# A minibinder against a Bacteroidota N-acetylneuraminate epimerase

The starting design is a 63-residue minibinder that sits against a largely hydrophobic patch of strands and loops on a Bacteroidota N-acetylneuraminate epimerase. All structures and outcomes here are computed, not measured.

Target sequence: MADFPDKASNDLFCATVNGKIYTTMGFNGTMRSRETYCYDPVSNTWSALTIAPETYSGKAGFTIGDDFYVGTGFRGNNLVRIFKYNTVNDHWSRMENIPHGRMLGCGLSVAGKGYVLLGRFWNGALNGGRLLNDVAEYDPVSRGWTQLKPFPGGARQNASVFATDDEGFVLMGEDDVARKADVWSFKAR

Starting design: MSEESDERLLPEVINNKLYIYVKDKDKVEYALVYDGGKVEVIEENVSEEARKLLESLKIRRFL

The two are predicted to dock like this:
Amino acid sequence: MADFPDKASNDLFCATVNGKIYTTMGFNGTMRSRETYCYDPVSNTWSALTIAPETYSGKAGFTIGDDFYVGTGFRGNNLVRIFKYNTVNDHWSRMENIPHGRMLGCGLSVAGKGYVLLGRFWNGALNGGRLLNDVAEYDPVSRGWTQLKPFPGGARQNASVFATDDEGFVLMGEDDVARKADVWSFKAR
Amino acid sequence: MSEESDERLLPEVINNKLYIYVKDKDKVEYALVYDGGKVEVIEENVSEEARKLLESLKIRRFL
């Protein structure tokens, strides 16, 4: 595998779209990059793409069709901004804000809709802020976010997510007491 | 004690099915397979610790 072309390799957002790997918003130990790259595993090459409009830590995202979506996270505050990258035309668009900002949430797509859930809202408090149990659904047809019923497994950060064609899975993560060892599933509405 | 701290769940999706393996330090014991509303446990001879973890693991639905 060819070496990643930038020193900003920590805390990357990564997405796979049509068999290629896209990266953006990495951290190089000193500054967080807006550089965006594509790795083509067939040719074993990296290409530089149009830079992201913004860059964040602790971000979440999902992939729908030829697009990936990335946002939320932290840059001095808990962000509500979501950007879409279209892999066909190399174009970034600002999407509708998610209803509630957070860092360290998770994102996945199921049956053509995007989901961002869980995470932490932190505003500088010494107690580390508050963990979230909310679930937000994005419909690319209506271009709207819908706040769904809260996740019943308890507020948490750093959960893992996986999806099949019609089902999403939320696994593990942690709260301020312990790591979780549970598994949850849902179907898109 | 430290062996239990190294134990972990290893999820992956293969061929549109979720597999959850239990990893203990040196080996993977067996998997829980979830396929469209059915749970099938693929198991052979397993350690007591892995068996307890997998028996306690339930996939709970939400939304």
């Amino acid at each position: 595998m060819a070496d990643f072309p930038d020193k900003a390799s920590n805390d990357l957002f990564c997405a796979t779209v049509n068999g290629k790997i896209y990266t953006t918003m990495g951290f190089n130990g000193t500054m967080r990059s807006r550089e965006t790259y594509c790795y083509d595993p067939v040719s074993n090459t990296w290409s530089a793409l149009t830079i992201a409009p913004e860059t964040y830590s602790g971000k979440a995202g999902f992939t729908i069709g030829d697009d990936f979506y990335v946002g939320t996270g932290f840059r001095g505050n808990n962000l509500v901004r979501i950007f879409k990258y279209n892999t066909v035309n190399d174009h970034w668009s600002r999407m509708e804000n998610i209803p509630h900002g957070r860092m360290l949430g998770c994102g996945l797509s199921v049956a053509g809709k995007g989901y961002v859930l869980l995470g932490r809202f932190w505003n500088g408090a010494l107690n580390g802020g508050r963990l979230l149990n909310d679930v937000a659904e994005y419909d690319p047809v209506s271009r709207g976010w819908t706040q769904l019923k809260p996740f019943p497994g308890g507020a948490r950060q750093n959960a893992s997510v996986f999806a099949t064609d019609d089902e999403g899975f939320v696994l593990m993560g942690e709260d301020d007491v312990a790591r979780k060892a549970d598994v949850w599933s849902f179907k898109a509405r | 004690m430290s062996e239990e701290s190294d134990e972990r769940l290893l999820p992956e999706v293969i061929n549109n099915k979720l597999y959850i393996y239990v990893k203990d330090k040196d080996k993977v014991e067996y998997a829980l397979v979830y396929d469209g509303g059915k749970v099938e446990v693929i198991e052979e001879n397993v350690s007591e610790e892995a068996r307890k973890l997998l028996e306690s693991l339930k996939i709970r639905r939400f939304l």

The binder's first two strands lay L9, P11, V13, L18 and I20 over the target's F162, F169, L171, M172 and V183. Its tail pairs through backbone hydrogen bonds with the target strand carrying V183 and S185, placing F62 among nonpolar side chains. Binder N16 hydrogen-bonds to target D165.

Residues numbered above 63 belong to the target. Each candidate is made from, and compared with, the best design so far, called the reference.

## 1. V13->M and G36->K

The predicted outcome of V13->M with G36->K is a loss of binding. Binder V13 rests on target F162, while G36 lies in a loop with no steady contact. The candidate cannot be placed reliably on the target. Methionine may crowd F162, or the loop may need glycine's flexibility.

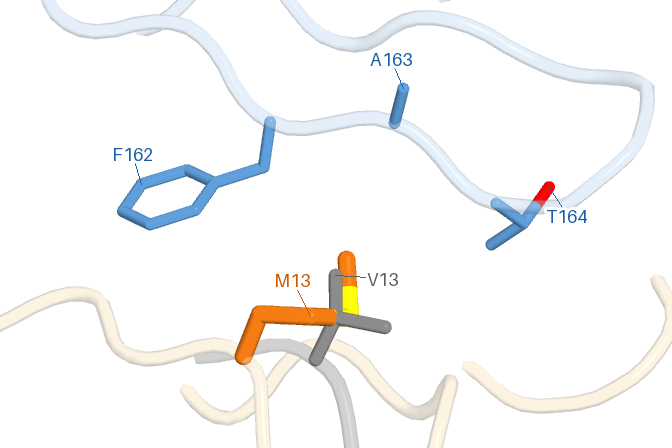
V13->M beside target F162, A163 and T164, with the old side chain gray, the new one orange and target residues blue. Each close-up shows one of several predicted models, with close polar atoms joined by dashes; a bond that most other predictions lack is treated as absent in the text.

## 2. P11->A and I59->V

With P11->A and I59->V, affinity will probably increase. Alanine in the binder's first strand keeps proline's contact with target F162 but gives up L171 and M172. In the tail, valine meets V183 as isoleucine did.

These contacts do not explain the gain. Alanine restores a backbone NH and may suit the strand better, though neither edit is tested alone. Both carry forward in the new reference.

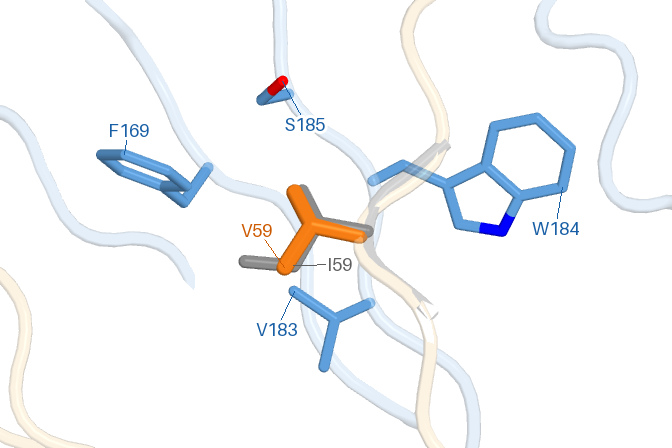
I59->V beside target F169, V183, W184 and S185.

## 3. L9->I and V41->I

For L9->I with V41->I, predicted binding is essentially unchanged. Isoleucine at binder position 9 lies against target M172 just as leucine does, suggesting that either hydrophobic shape serves. Position 41, in the fourth strand, has no steady contact before or after. The reference stays.

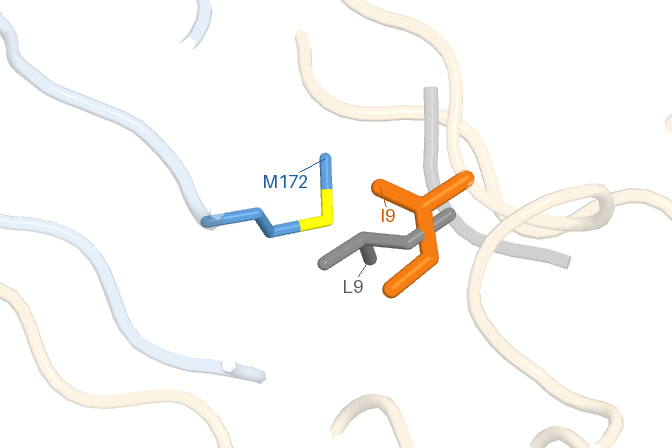
L9->I beside target M172.

## 4. E12->K, N16->S, R60->Q and L63->Y

With E12->K, N16->S, R60->Q and L63->Y, binding is expected to fall far below the reference. Binder E12 only grazes target F162, but N16 hydrogen-bonds to the D165 backbone, R60 pairs with the target strand beside W184, and L63 nestles against L148 and F186.

No dependable bound arrangement emerges. Serine may be too short to reach D165, and tyrosine too bulky for leucine's place, but the effects cannot be separated.

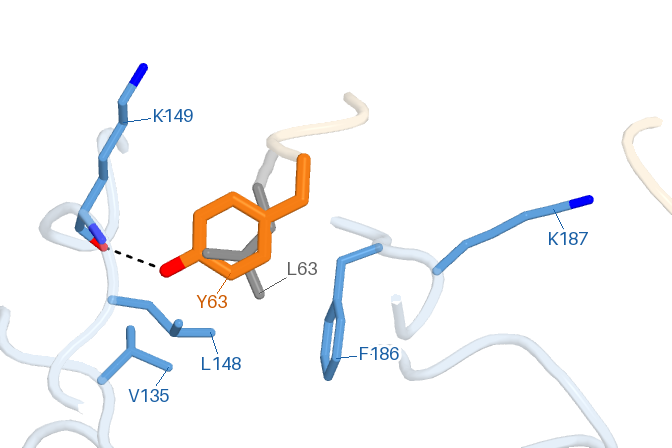
L63->Y beside target V135, L148, K149, F186 and K187.

## 5. L18->H, R60->P, F62->Y and L63->V

Together, L18->H, R60->P, F62->Y and L63->V produce much looser predicted binding. Binder L18 covers target F162 and F169, and F62 sits among F151, P152, V170, W184 and F186. Histidine and tyrosine bring polar groups to these greasy surfaces, valine shortens the reach toward L148, and proline removes a backbone NH. With the candidate's position uncertain, no single edit can be blamed.

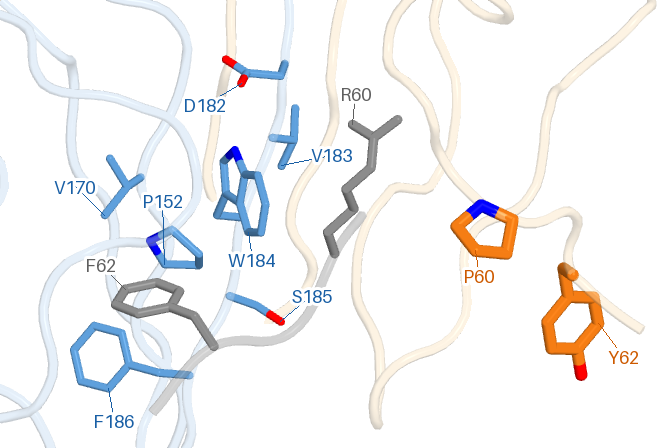
F62->Y and R60->P, laid onto the earlier design's pose, beside target P152, V170 and D182 through F186.

## 6. K17->Q, V59->T, R60->E and L63->F

Predicted binding for K17->Q, V59->T, R60->E and L63->F is weaker than for the reference. Binder K17 merely brushes target T164, while the other residues hold the tail against V183, W184, L148 and F186.

The model finds no convincing placement. Threonine adds a hydroxyl to a hydrophobic contact, glutamate brings negative charge near target D182, and phenylalanine enlarges the terminal side chain. Any of these could contribute.

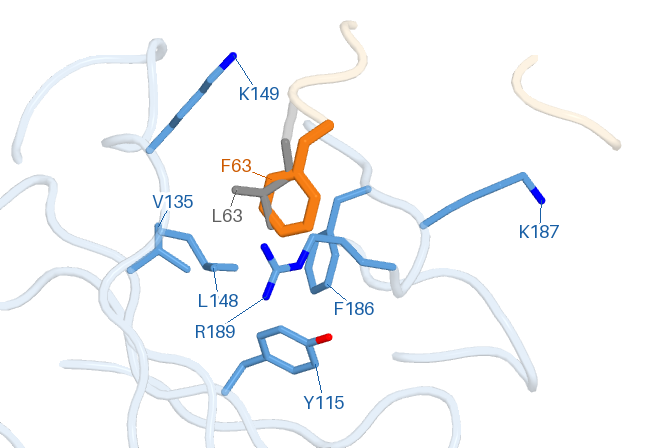
L63->F beside target residues including V135, L148, F186 and K187.

## 7. D6->P, N16->G, K23->R and R60->K

The computed outcome of D6->P, N16->G, K23->R and R60->K is reduced binding. Binder D6 and K23 have no steady target contact, and lysine at 60 keeps arginine's charge. Glycine removes the side chain that meets target T164 and D165. That is a plausible cost, although the candidate's binding mode is too uncertain to confirm it.

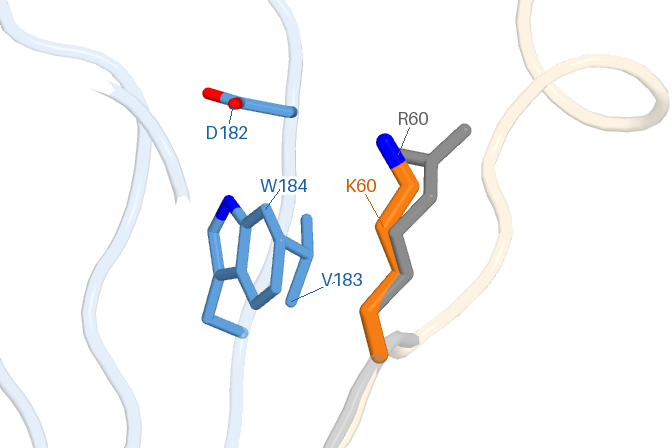
R60->K beside target D182, V183 and W184.

## 8. N16->Q and F62->L

With N16->Q and F62->L, affinity will probably decrease, and no clear docking is found. Both binder edits keep the general chemistry but change the shape. Glutamine's extra length may misplace the amide at target D165, while leucine offers less surface than a flat ring to F151, W184 and F186.

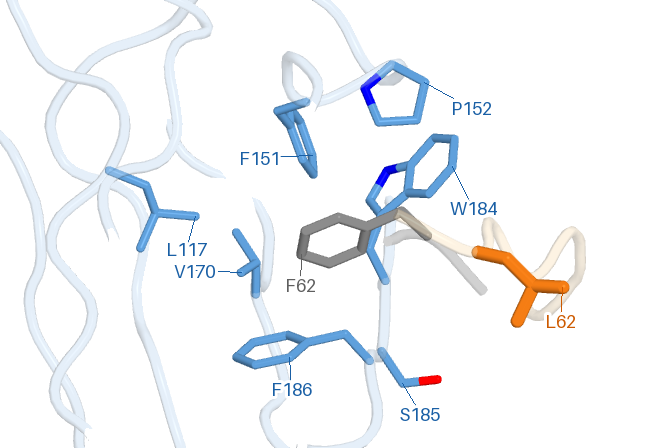
F62->L, laid onto the earlier design's pose, among target residues including F151, V170, W184 and F186.

## 9. D6->E and F62->T

For D6->E with F62->T, predicted binding deteriorates sharply, leaving the binder without a well-defined position. The first edit is conservative and falls in a loop with no steady contact. The second is the likelier cause, since small, polar threonine would leave much of the hydrophobic pocket around target V170 and W184 empty.

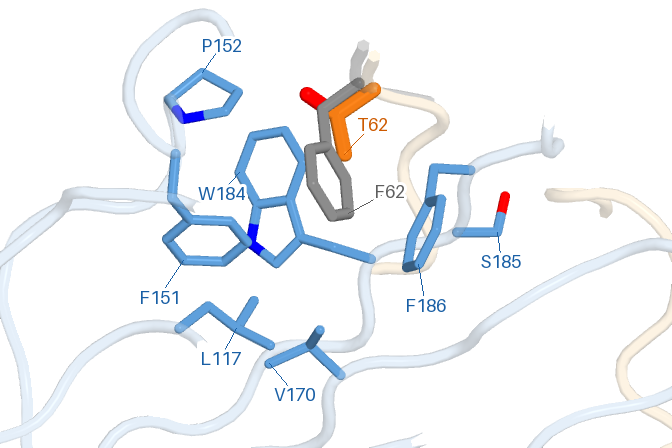
F62->T among target residues including F151, V170, W184 and F186.

## 10. G36->D and F62->K

With G36->D and F62->K, binding is expected to drop steeply. Binder G36 has no steady partner, whereas lysine at 62 would put a charge among the target's nonpolar side chains. Burying an unpaired charge is costly and could explain why no credible complex forms, though losing the loop glycine may also matter.

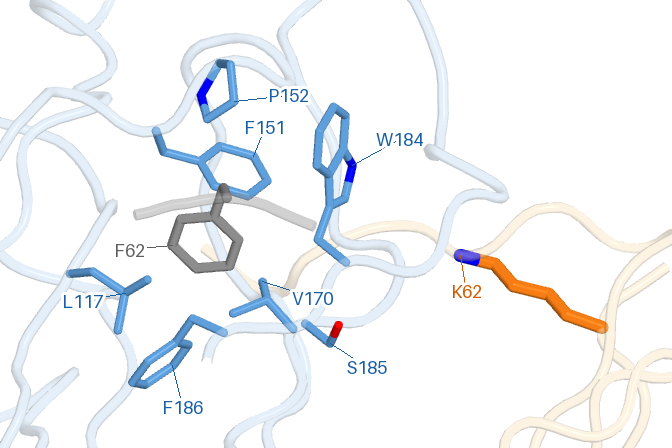
F62->K, laid onto the earlier design's pose, among target residues including F151, V170, W184 and F186.

## 11. L18->R and R61->W

L18->R with R61->W produces far weaker modelled binding. Arginine replaces the binder leucine covering target F162 and F169, and tryptophan replaces a flexible side chain lying along K187. The new contacts cannot be read reliably. As with histidine earlier, a polar group at 18 may suit the aromatic patch poorly.

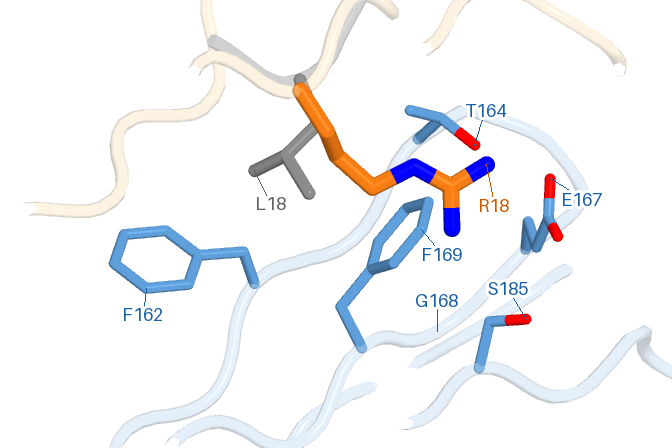
L18->R, laid onto the earlier design's pose, beside target residues including F162, E167 and F169.

## 12. L57->K and R61->D

Binding strength for L57->K with R61->D is predicted to be lower, and the candidate's placement is unresolved. Lysine puts a charge where binder L57 leans on target V183. Aspartate might attract K187, but it loses arginine's long contact surface and could be repelled by nearby E167.

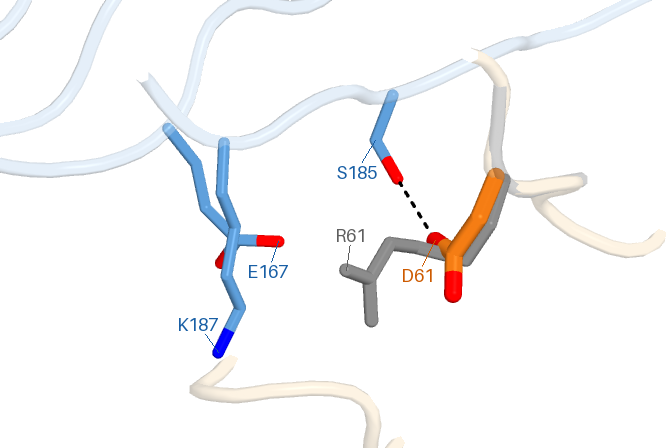
R61->D beside target E167, S185 and K187.

## 13. N16->H and K58->L

The predicted outcome of N16->H with K58->L is a loss of binding, with no trustworthy geometry for the complex. Binder K58 only skims target V183. Histidine at 16 may fail to reproduce asparagine's fit against T164 and hydrogen bond to D165, though the leucine cannot be ruled out.

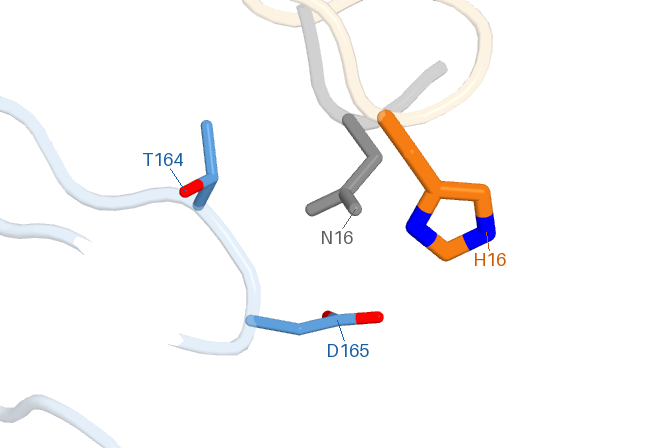
N16->H, laid onto the earlier design's pose, beside target T164 and D165.

## 14. E7->P, L10->G, V28->K and R60->P

With E7->P, L10->G, V28->K and R60->P, affinity is predicted to increase. Binder positions 7 and 28 still make no steady contact, and G10 now lightly touches target L171. Proline at 60 loses the backbone hydrogen bond to V183 but keeps the one to S185 and the contact with W184.

Elsewhere, binder V59 gains W184, Y34 loses E167 and F169, and D35 comes near the like-charged E167. Proline may hold the tail in a useful shape, but the credit cannot be divided. Its tolerance here suggests that other edits drove candidate 5's result. All four edits enter the reference.

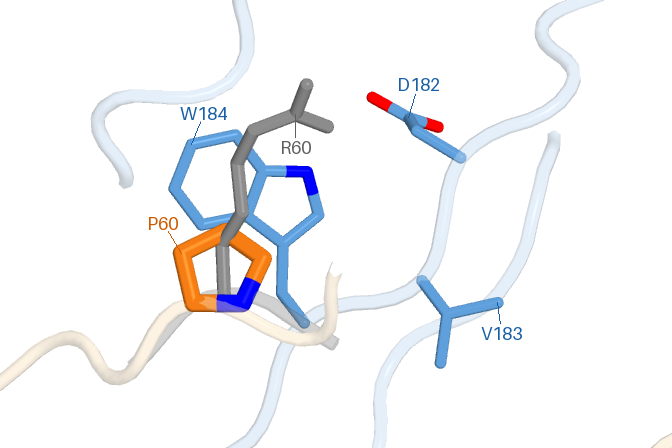
R60->P beside target D182, V183 and W184.

## 15. R8->K and P60->K

For R8->K with P60->K, predicted binding deteriorates. Binder position 8 remains a positive charge near target R179. Lysine at 60 restores the backbone hydrogen bond to V183, yet neighboring V59 loses F169 and W184. That hydrophobic contact may be worth more than the recovered bond, although the two edits are not separated. The reference keeps R8 and P60.

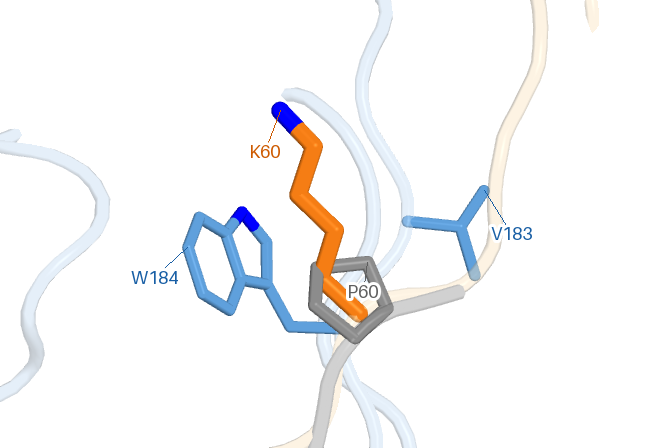
P60->K beside target V183 and W184.

## 16. V39->L and E43->N

With V39->L and E43->N, binding is expected to rise above the reference. Neither binder position, in the fourth strand and the following loop, touches the target steadily before or after.

The effect appears indirect. Binder Y34 regains target F169, L57 meets V183 as I20 leaves it, and D35 no longer sits close to E167. A shift in the binder's own packing could account for this. Both edits are kept.

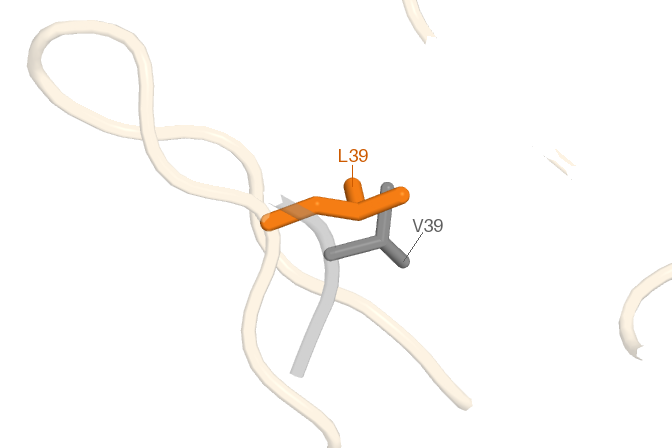
V39->L, with no target residue close enough to be drawn.

## The final design

Candidate 16 is the best design overall, with a confidently modelled interface and predicted binding far better than the start. It carries E7->P, L10->G, P11->A, V28->K, V39->L, E43->N, I59->V and R60->P.

Final sequence: MSEESDPRLGAEVINNKLYIYVKDKDKKEYALVYDGGKLEVINENVSEEARKLLESLKVPRFL

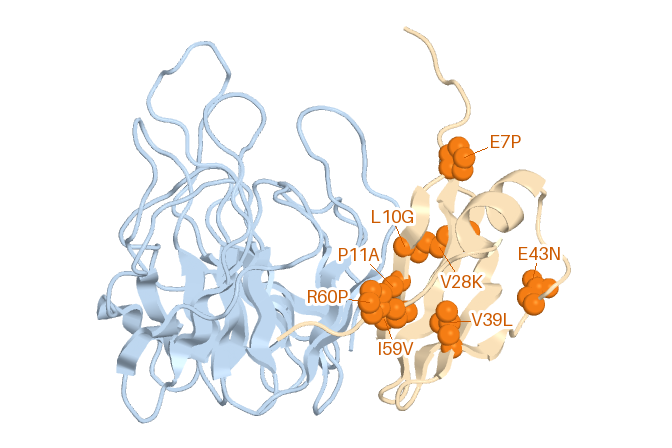
The final complex, with the target pale blue, the binder pale orange and side chains that differ from the start as orange spheres.

## What this target wants

The predictions favor a binder tail that pairs with the target backbone at S185 and sets phenylalanine at 62 among F151, P152, V170, W184 and F186. Around it, they favor leucine at 57, valine at 59, proline at 60 and leucine at 63, covering target V183, W184 and L148, with R61 alongside K187.

On the binder's strands, the favored side chains are hydrophobic: leucine or isoleucine at 9 against target M172, alanine at 11 against F162, leucine at 18 across F162 and F169, and Y34 on F169. Polar contacts come from asparagine at 16, hydrogen-bonded to D165, and D6, which forms a salt bridge with R179 in the final model.

The predictions argue against replacing F62 or N16, and against polar or charged side chains at 18, 57 and 59. Because edits always come in groups, these preferences are inferences from combinations.